Designing a minibinder against a Palleronia PAS domain protein

The target is a PAS domain S-box-containing protein from Palleronia.

Target sequence: MTDTSTAGHGDHALPASVIEILSRSEVPIVFADAGLDDAPLIYANDAFCRLSGYDRDEVVGRNCRFLQPPQGAGPVRERIRAFMANDAKTQDRFLISNVRKSGERFLNLLYMSKLRRPGKPTLFLGSQFDITKFTARGADAFDDALASDIQQINALTSQSGWPMLSSTATLASSFETIIQAKLND

Starting binder: MSEKKRRWVERLTPLLNMVIGMAERGIKENEEMIKKADKKAEKHYKDEVEWLKEIKKHFEKALKNL

A model of the two together, with the target as the first chain:
């Protein structure tokens, strides 16, 4: 069995050129389709699957709330809902408690953007950054951990063809810009 | 500090401040939910507050040590 909802042909939701860019990226990326009931994920790249601990076929077709703890994410969930409903706002960011498939908690710095497709419903682009690793070390390891994370981000983005990026906001904005351009073609 | 580290500090400072601010907002929002919560939900919101406070404190220390 090959792909069920990604990199397909014909009536599949995302262009192959978009999938190719995202499959090479180490930034966890998902898309949700606002035109489908409950805005389910229609794509998740390998980096997201590594972040979350779920396989792609376990997440596509589901609303991303499955990452939230059983009690829910609390007040931030309502802000995400309000963003999705507000047609005037095209991007926002959230600090949200998530849980991997393993049960491990992590703090997700989530950037959300709305992308337009000619004649099609809005896509929600989600770029995720696990910032818990900044708190996994003692104080005496901070400088080394921070420098290492920055260097790793730069190295990963250079492999994806995005060599000028050095921060989460810049990476998320660059993905939004490039993918929107590809969707407008 | 080297020129390379200086550039990284300049790029990282806005991220650290952003996370601190988002954590502060999250703490405030969850503390308001504690006031409205039943006993079971209260524990959940308190746990979130404690975790966000730990994150905020760690990022504040990181920012100070840049």
């Amino acid at each position: 069995m090959t792909d069920t909802s990604t990199a397909g042909h014909g009536d599949h939701a995302l262009p192959a050129s978009v999938i190719e860019i995202l499959s090479r990226s180490e930034v966890p990326i998902v898309f949700a389709d606002a035109g489908l009931d409950d805005a389910p994920l229609i794509y998740a790249n390998d980096a997201f699957c590594r972040l979350s601990g779920y396989d792609r076929d376990e997440v596509v077709g589901r609303n991303c709330r499955f990452l939230q703890p059983p009690q829910g994410a609390g007040p931030v969930r309502e802000r995400i809902r309000a963003f999705m409903a507000n047609d005037a706002k095209t991007q926002d960011r959230f600090l949200i408690s998530n849980v991997r498939k393993s049960g491990e908690r992590f703090l997700n710095l989530l950037y959300m953007s709305k992308l337009r497709r000619p004649g099609k419903p809005t896509l929600f682009l989600g770029s995720q950054f696990d910032i818990t690793k900044f708190t996994a070390r003692g104080a005496d390891a901070f400088d080394d951990a921070l420098a290492s994370d920055i260097q790793q981000i730069n190295a990963l983005t250079s492999q994806s063809g995005w060599p000028m990026l050095s921060s989460t906001a810049t990476l998320a904005s660059s993905f939004e810009t490039i993918i929107q351009a590809k969707l407008n073609d | 500090m080297s020129e390379k580290k200086r550039r990284w500090v300049e790029r990282l400072t806005p991220l650290l401040n952003m996370v601190i601010g988002m954590a502060e907002r999250g703490i405030k929002e969850n503390e308001e939910m504690i006031k409205k919560a039943d006993k079971k939900a209260e524990k959940h919101y308190k746990d979130e507050v404690e975790w966000l406070k730990e994150i905020k404190k760690h990022f504040e220390k990181a920012l100070k040590n840049l």

All structures and effects described here are computed predictions, unverified by measurement.

Round 1 makes R25H in the binder's first helix, a mutation predicted to reduce affinity. Arg25 lies against the target's Arg79 despite their like charges, whereas histidine only grazes it, and the binder's Glu48 loses its hydrogen bond to target Ser97. The long side chain may be worth more than the repulsion costs. The starting design remains the incumbent, the best so far.

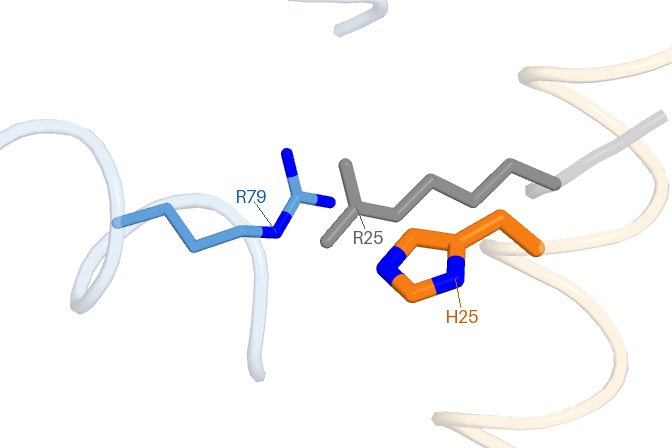
R25H beside target Arg79, with the old side chain in gray, the new one in orange and the target in blue. Dashes in these pictures mark polar contacts in a single prediction; some don't hold up in repeat predictions, and the text doesn't count them.

Round 2 pairs M18K with K61E, and modeling suggests a large loss of affinity. The binder's Met18 rests against target Arg93 and Leu109, while its Lys61, in the second helix, has no steady partner. The variant cannot be placed reliably on the target. A positive charge beside Arg93 is a plausible cause, but the two mutations are not separated.

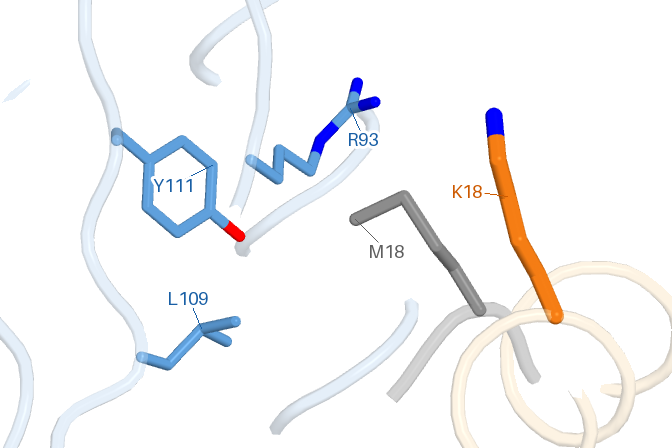
M18K with target Arg93, Leu109 and Tyr111.

Round 3 tries W8R, and in silico, affinity improves over the incumbent. Trp8, early in the first helix, makes no lasting contact. Arginine reaches the target's Asp140 and Asp143 and forms a salt bridge with Asp140, so matching this acidic patch probably explains the gain. W8R is carried forward.

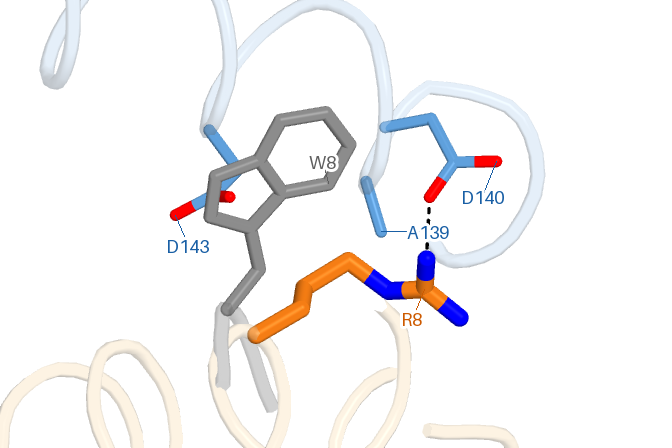
W8R with target Ala139, Asp140 and Asp143, the old binder laid onto the new pose.

For round 4, H58Y, the affinity prediction shows no real departure from the incumbent. In the current design, His58 in the second helix has no steady hold on the target. Tyrosine settles against target Thr135, but this added contact brings no evident benefit and is not kept.

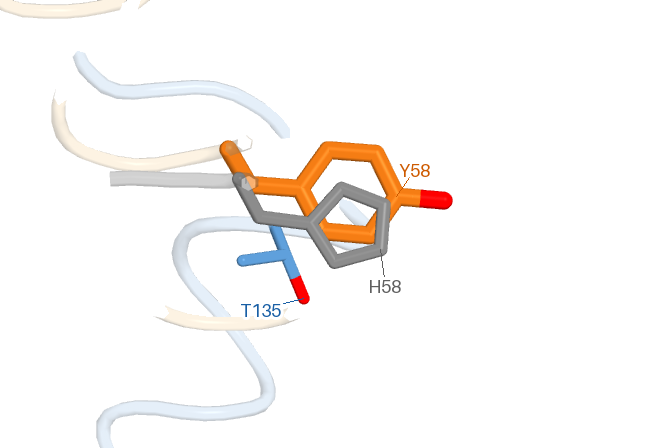
H58Y beside target Thr135.

The round 5 mutation, E29M, is predicted to be affinity-neutral. Glu29 in the first helix touches target Pro75 and Arg79 and forms a salt bridge with the latter. Methionine keeps both contacts without the charge. Elsewhere, the binder's Phe59 gains target Leu107 and its Arg25 leaves Arg79. The salt bridge appears replaceable when packing is preserved, and the incumbent stays.

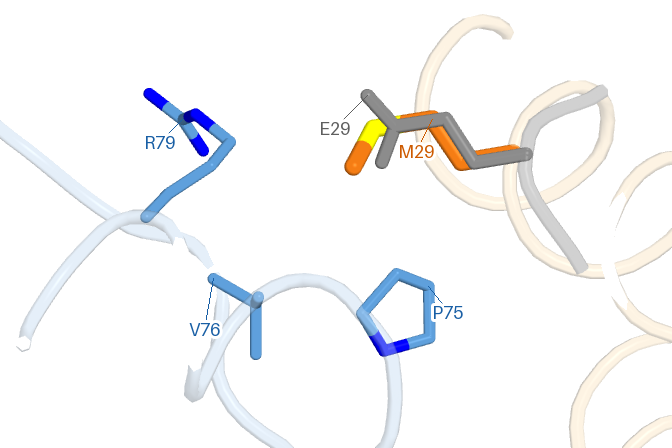
E29M with target Pro75, Val76 and Arg79.

With M18R in round 6, modeling suggests that the binder loses a great deal of affinity. Methionine contacts both Arg93 and Leu109 on the target's strands. Arginine gives up Leu109 and brings its positive charge close to Arg93. Together with the lysine variant of round 2, this suggests that the site suits a nonpolar side chain and rejects a positive one.

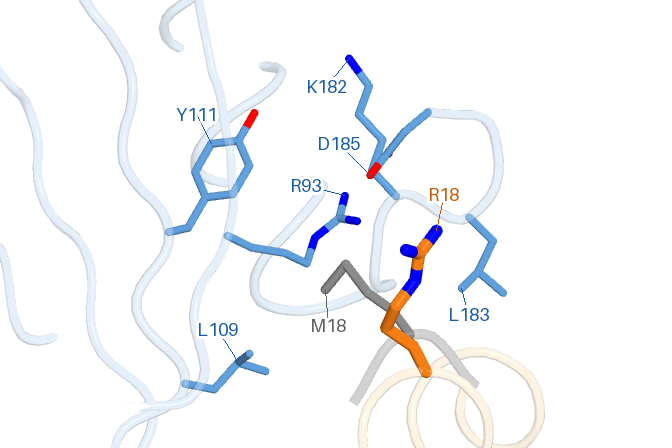
M18R with target residues including Arg93, Leu109 and Tyr111.

Round 7 combines R11S and N65D, and computed affinity declines relative to the incumbent. The binder's Arg11 forms a salt bridge with target Asp143, which serine trades for contact with target Ser166. The binder's Asn65 only brushes target Ala136, and aspartate has no steady contact. The lost salt bridge is the likelier cause, though neither mutation is tested alone.

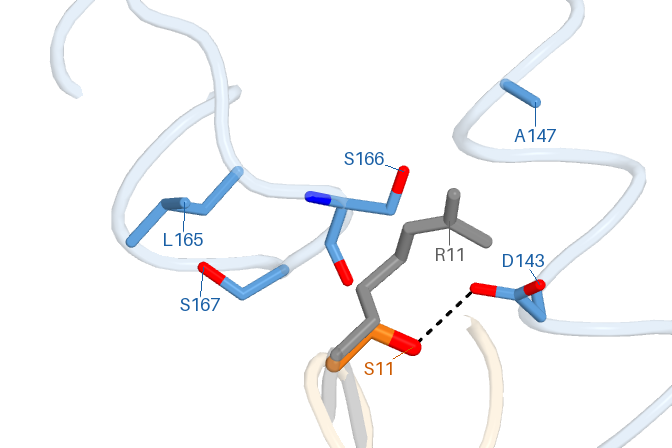
R11S with target residues including Asp143 and Ser166.

For round 8, V19W with A62I, the affinity prediction is a decline. At binder position 19, valine touches target Ile131, and tryptophan adds Leu109 and Phe134. At position 62, alanine touches target Phe134, and isoleucine adds Thr135. Neighboring contacts shift, however: the binder's Arg8, Leu15 and Met18 lose packing against target Asp140, Phe142 and Leu109 respectively, while its Arg11 and Leu15 pick up target Ser166 and Ser167. The extra bulk may displace contacts more useful than those it makes.

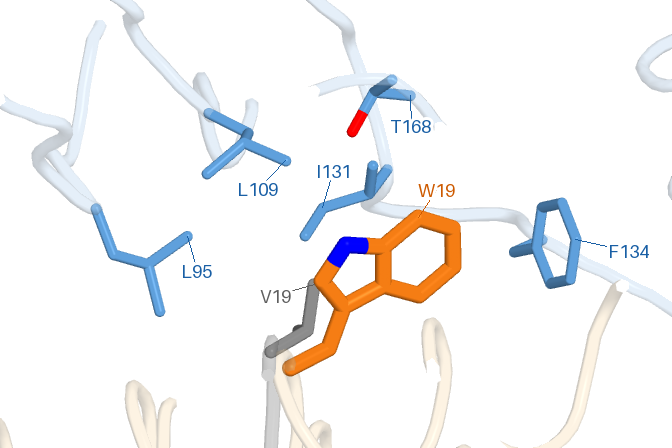
V19W with target residues including Leu109, Ile131 and Phe134.

The round 9 mutant, A62G with L66P, is predicted to bind more weakly. The binder's Ala62 loses target Phe134, and its terminal Leu66 loses a faint contact with target Ala139. Binder Leu12 also leaves Phe134, although binder His44 gains a hydrogen bond to the backbone of target Gly72. Glycine and proline both tend to destabilize helices, so the end of the second helix may loosen.

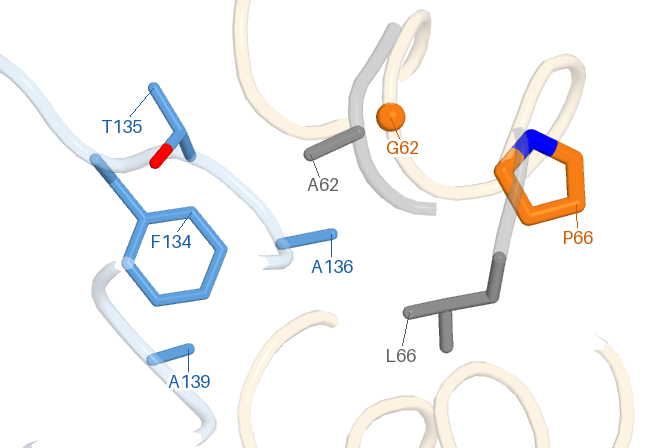
A62G and L66P with target Phe134, Thr135, Ala136 and Ala139.

With R8I in round 10, modeling suggests that the binder retains its affinity. Isoleucine loses the salt bridge but still lies against target Asp140 and Asp143, and adds Ala139. This revises the reading of round 3: fitting against this target helix may matter as much as charge. Arg8 stays in the incumbent.

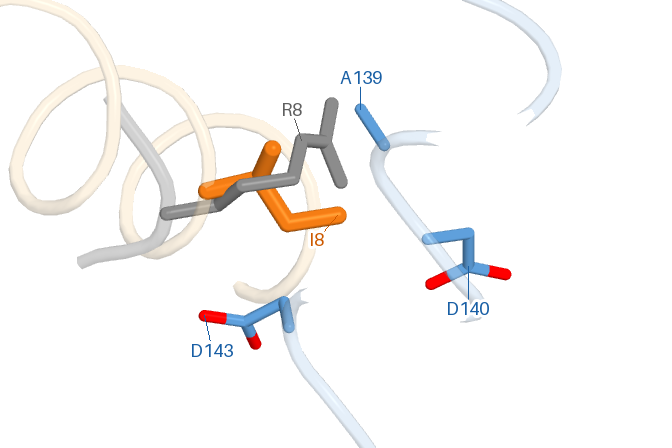
R8I with target Ala139, Asp140 and Asp143.

Round 11 joins V19A and E29N, and in silico, affinity falls far below the incumbent's. The binder's Val19 normally contacts target Ile131, and its Glu29 contacts target Pro75 and Arg79. No trustworthy bound structure emerges for the variant. Shortening side chains at two separate patches may remove too much support, but the blame cannot be divided.

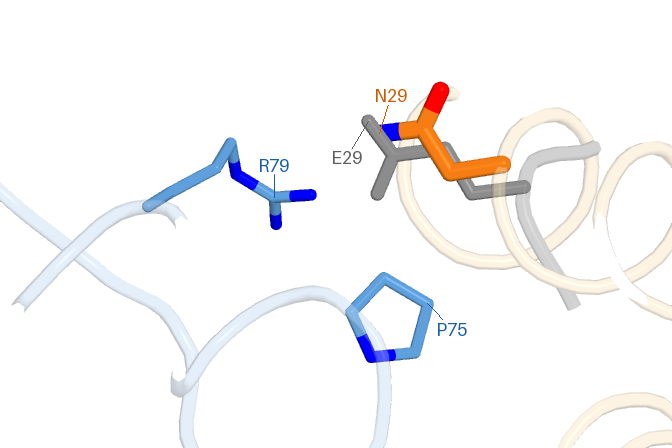
E29N with target Pro75 and Arg79.

For round 12, E10Q with E29N, the affinity prediction is a decline. Binder position 10 loses only a marginal contact with target Leu165. Asn29 keeps target Pro75 but loses both packing and salt bridge with Arg79, from which the binder's Arg25 also withdraws. Since uncharged methionine is tolerated at position 29, asparagine's shorter reach is the likelier problem. The steeper fall in round 11 hints that V19A does harm of its own.

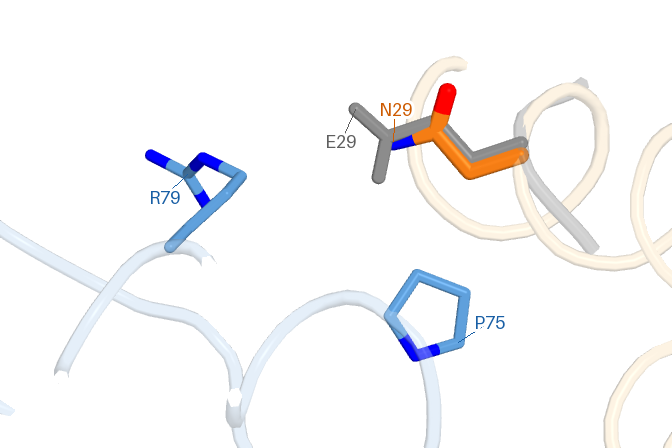
E29N beside target Pro75 and Arg79.

The round 13 mutation, L16F, is classed as neutral for predicted affinity. Both leucine and phenylalanine at this first-helix position lean on target Phe134, and the binder's Arg8 loses contact with target Asp143. The larger ring finds no new partner, and Leu16 stays.

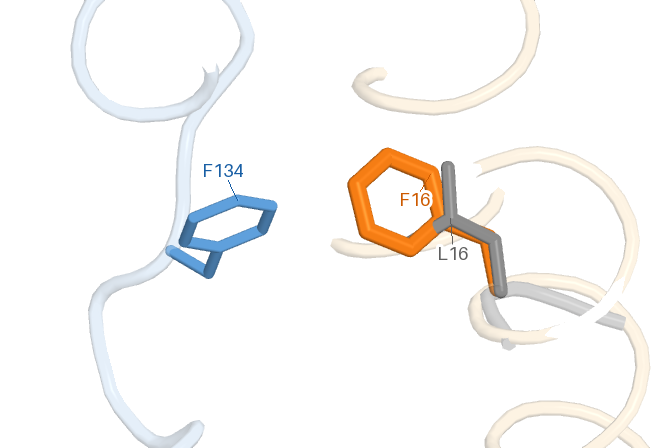
L16F beside target Phe134.

With R25E in round 14, modeling suggests that the binder loses affinity. Reversing the charge might be expected to attract target Arg79, but glutamate makes no steady contact at all, and the binder's Glu48 loses its salt bridge with target Arg105. Both replacements of Arg25 weaken the local contact and disturb Glu48, and either effect could contribute. An opposite charge nearby does not guarantee a salt bridge.

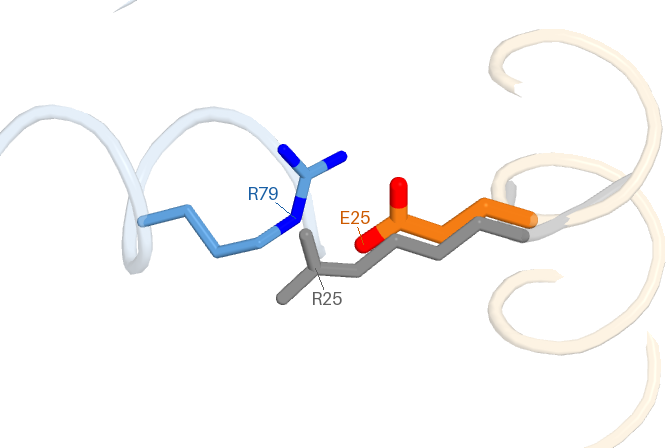
R25E beside target Arg79.

Round 15 tries D47Y, and computed affinity is on par with the incumbent's. Asp47 in the second helix skims target Arg105, and tyrosine makes fuller contact with it. As in round 4, an added aromatic contact makes little difference, and the mutation is not kept.

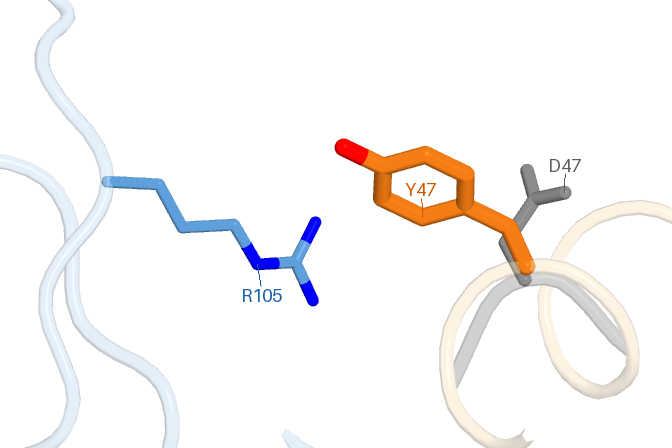
D47Y beside target Arg105.

For round 16, E29Y with A62Y, the affinity prediction is a steep decline. The binder's Glu29 normally meets target Pro75 and Arg79, and its Ala62 meets target Phe134. The variant's placement is too uncertain to read new contacts from. One or both rings may be too bulky, which would be consistent with the enlarged side chains of round 8.

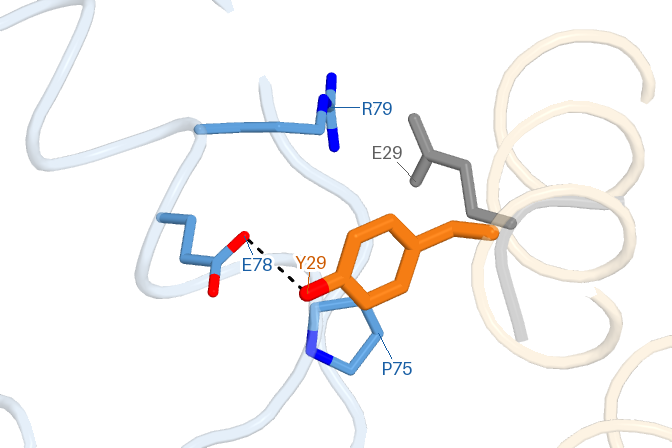
E29Y with target Pro75, Glu78 and Arg79.

The round 17 mutant, E10D with L15F, is predicted to have enhanced affinity. Leu15 in the first helix touches target Phe142 and Thr168, whereas phenylalanine engages target Leu109 and Phe134. Binder position 10 loses its faint contact with target Leu165, and binder Arg8 no longer touches target Asp143. A better fit of the ring into this hydrophobic patch is the likely explanation, although L15F is not isolated. Both mutations are carried forward.

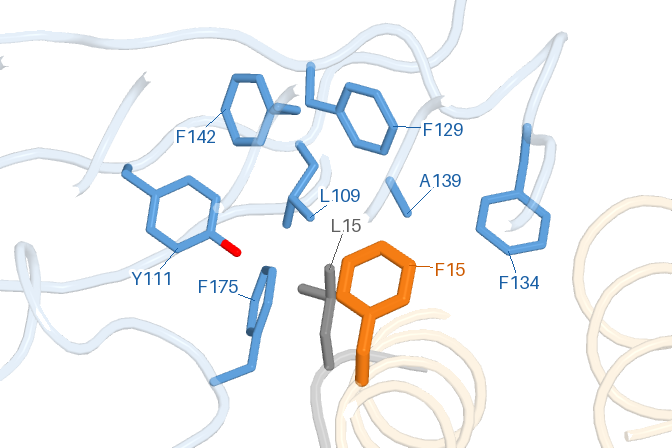
L15F with target residues including Leu109, Phe134 and Phe142.

With I55M in round 18, modeling suggests that the binder gains affinity. Ile55 in the second helix contacts target Leu107, and methionine keeps that contact while extending to target Thr132. The binder's Phe59 also comes against Leu107 as its Leu52 leaves it. The longer, unbranched side chain probably follows this surface more closely. I55M is kept.

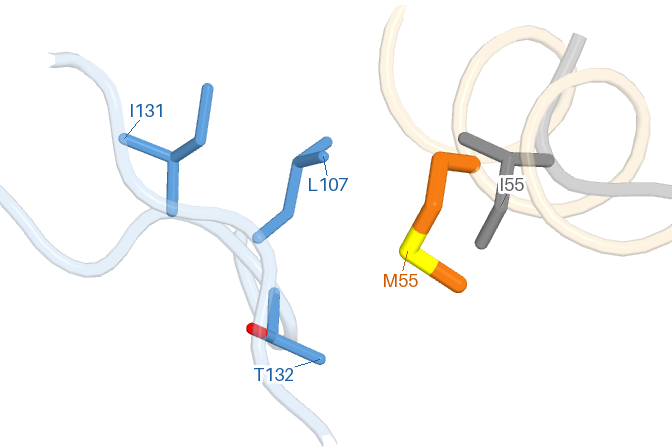
I55M with target Leu107, Ile131 and Thr132.

The best design overall carries W8R, E10D, L15F and I55M. It is predicted to bind far better than the starting design, and its interface is modeled with confidence.

Final binder: MSEKKRRRVDRLTPFLNMVIGMAERGIKENEEMIKKADKKAEKHYKDEVEWLKEMKKHFEKALKNL

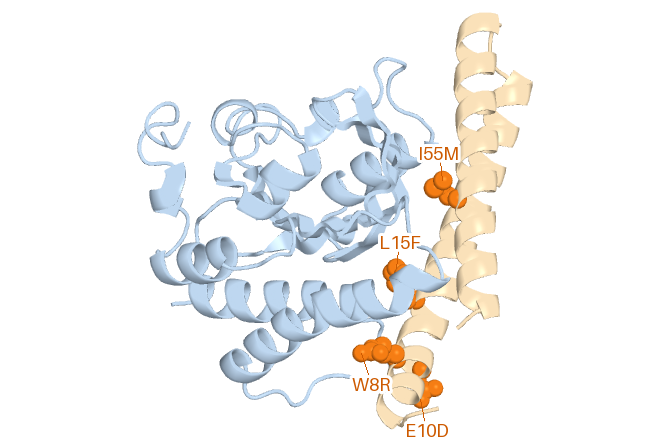
The final complex, with the target in pale blue, the binder in pale orange and the side chains that differ from the start as orange spheres.

Against this target, the predictions favor a closely fitted nonpolar center. The binder's Phe15, Met18, Val19 and Met22 cover the surface around target Arg93, Leu109, Ile131 and Phe134, while its Trp51, Met55 and Phe59 gather around target Leu107. Methionine is favored at positions 18 and 55, and probably an aromatic ring at 15. Valine at 19 and alanine at 62 look well sized, though that evidence comes from paired mutations, and positions 22 and 51 are untested.

Around this center, the predictions favor side chains that reach the target's charged patches: arginine or isoleucine at binder position 8 and probably arginine at 11 for target Asp140 and Asp143, and arginine at 25 with glutamate or methionine at 29 for target Arg79. They disfavor a positive charge at 18 and histidine or glutamate at 25. Less certainly, they disfavor short or bulky residues at 29, resizing 19 or 62, and helix-breaking residues near the binder's C-terminus.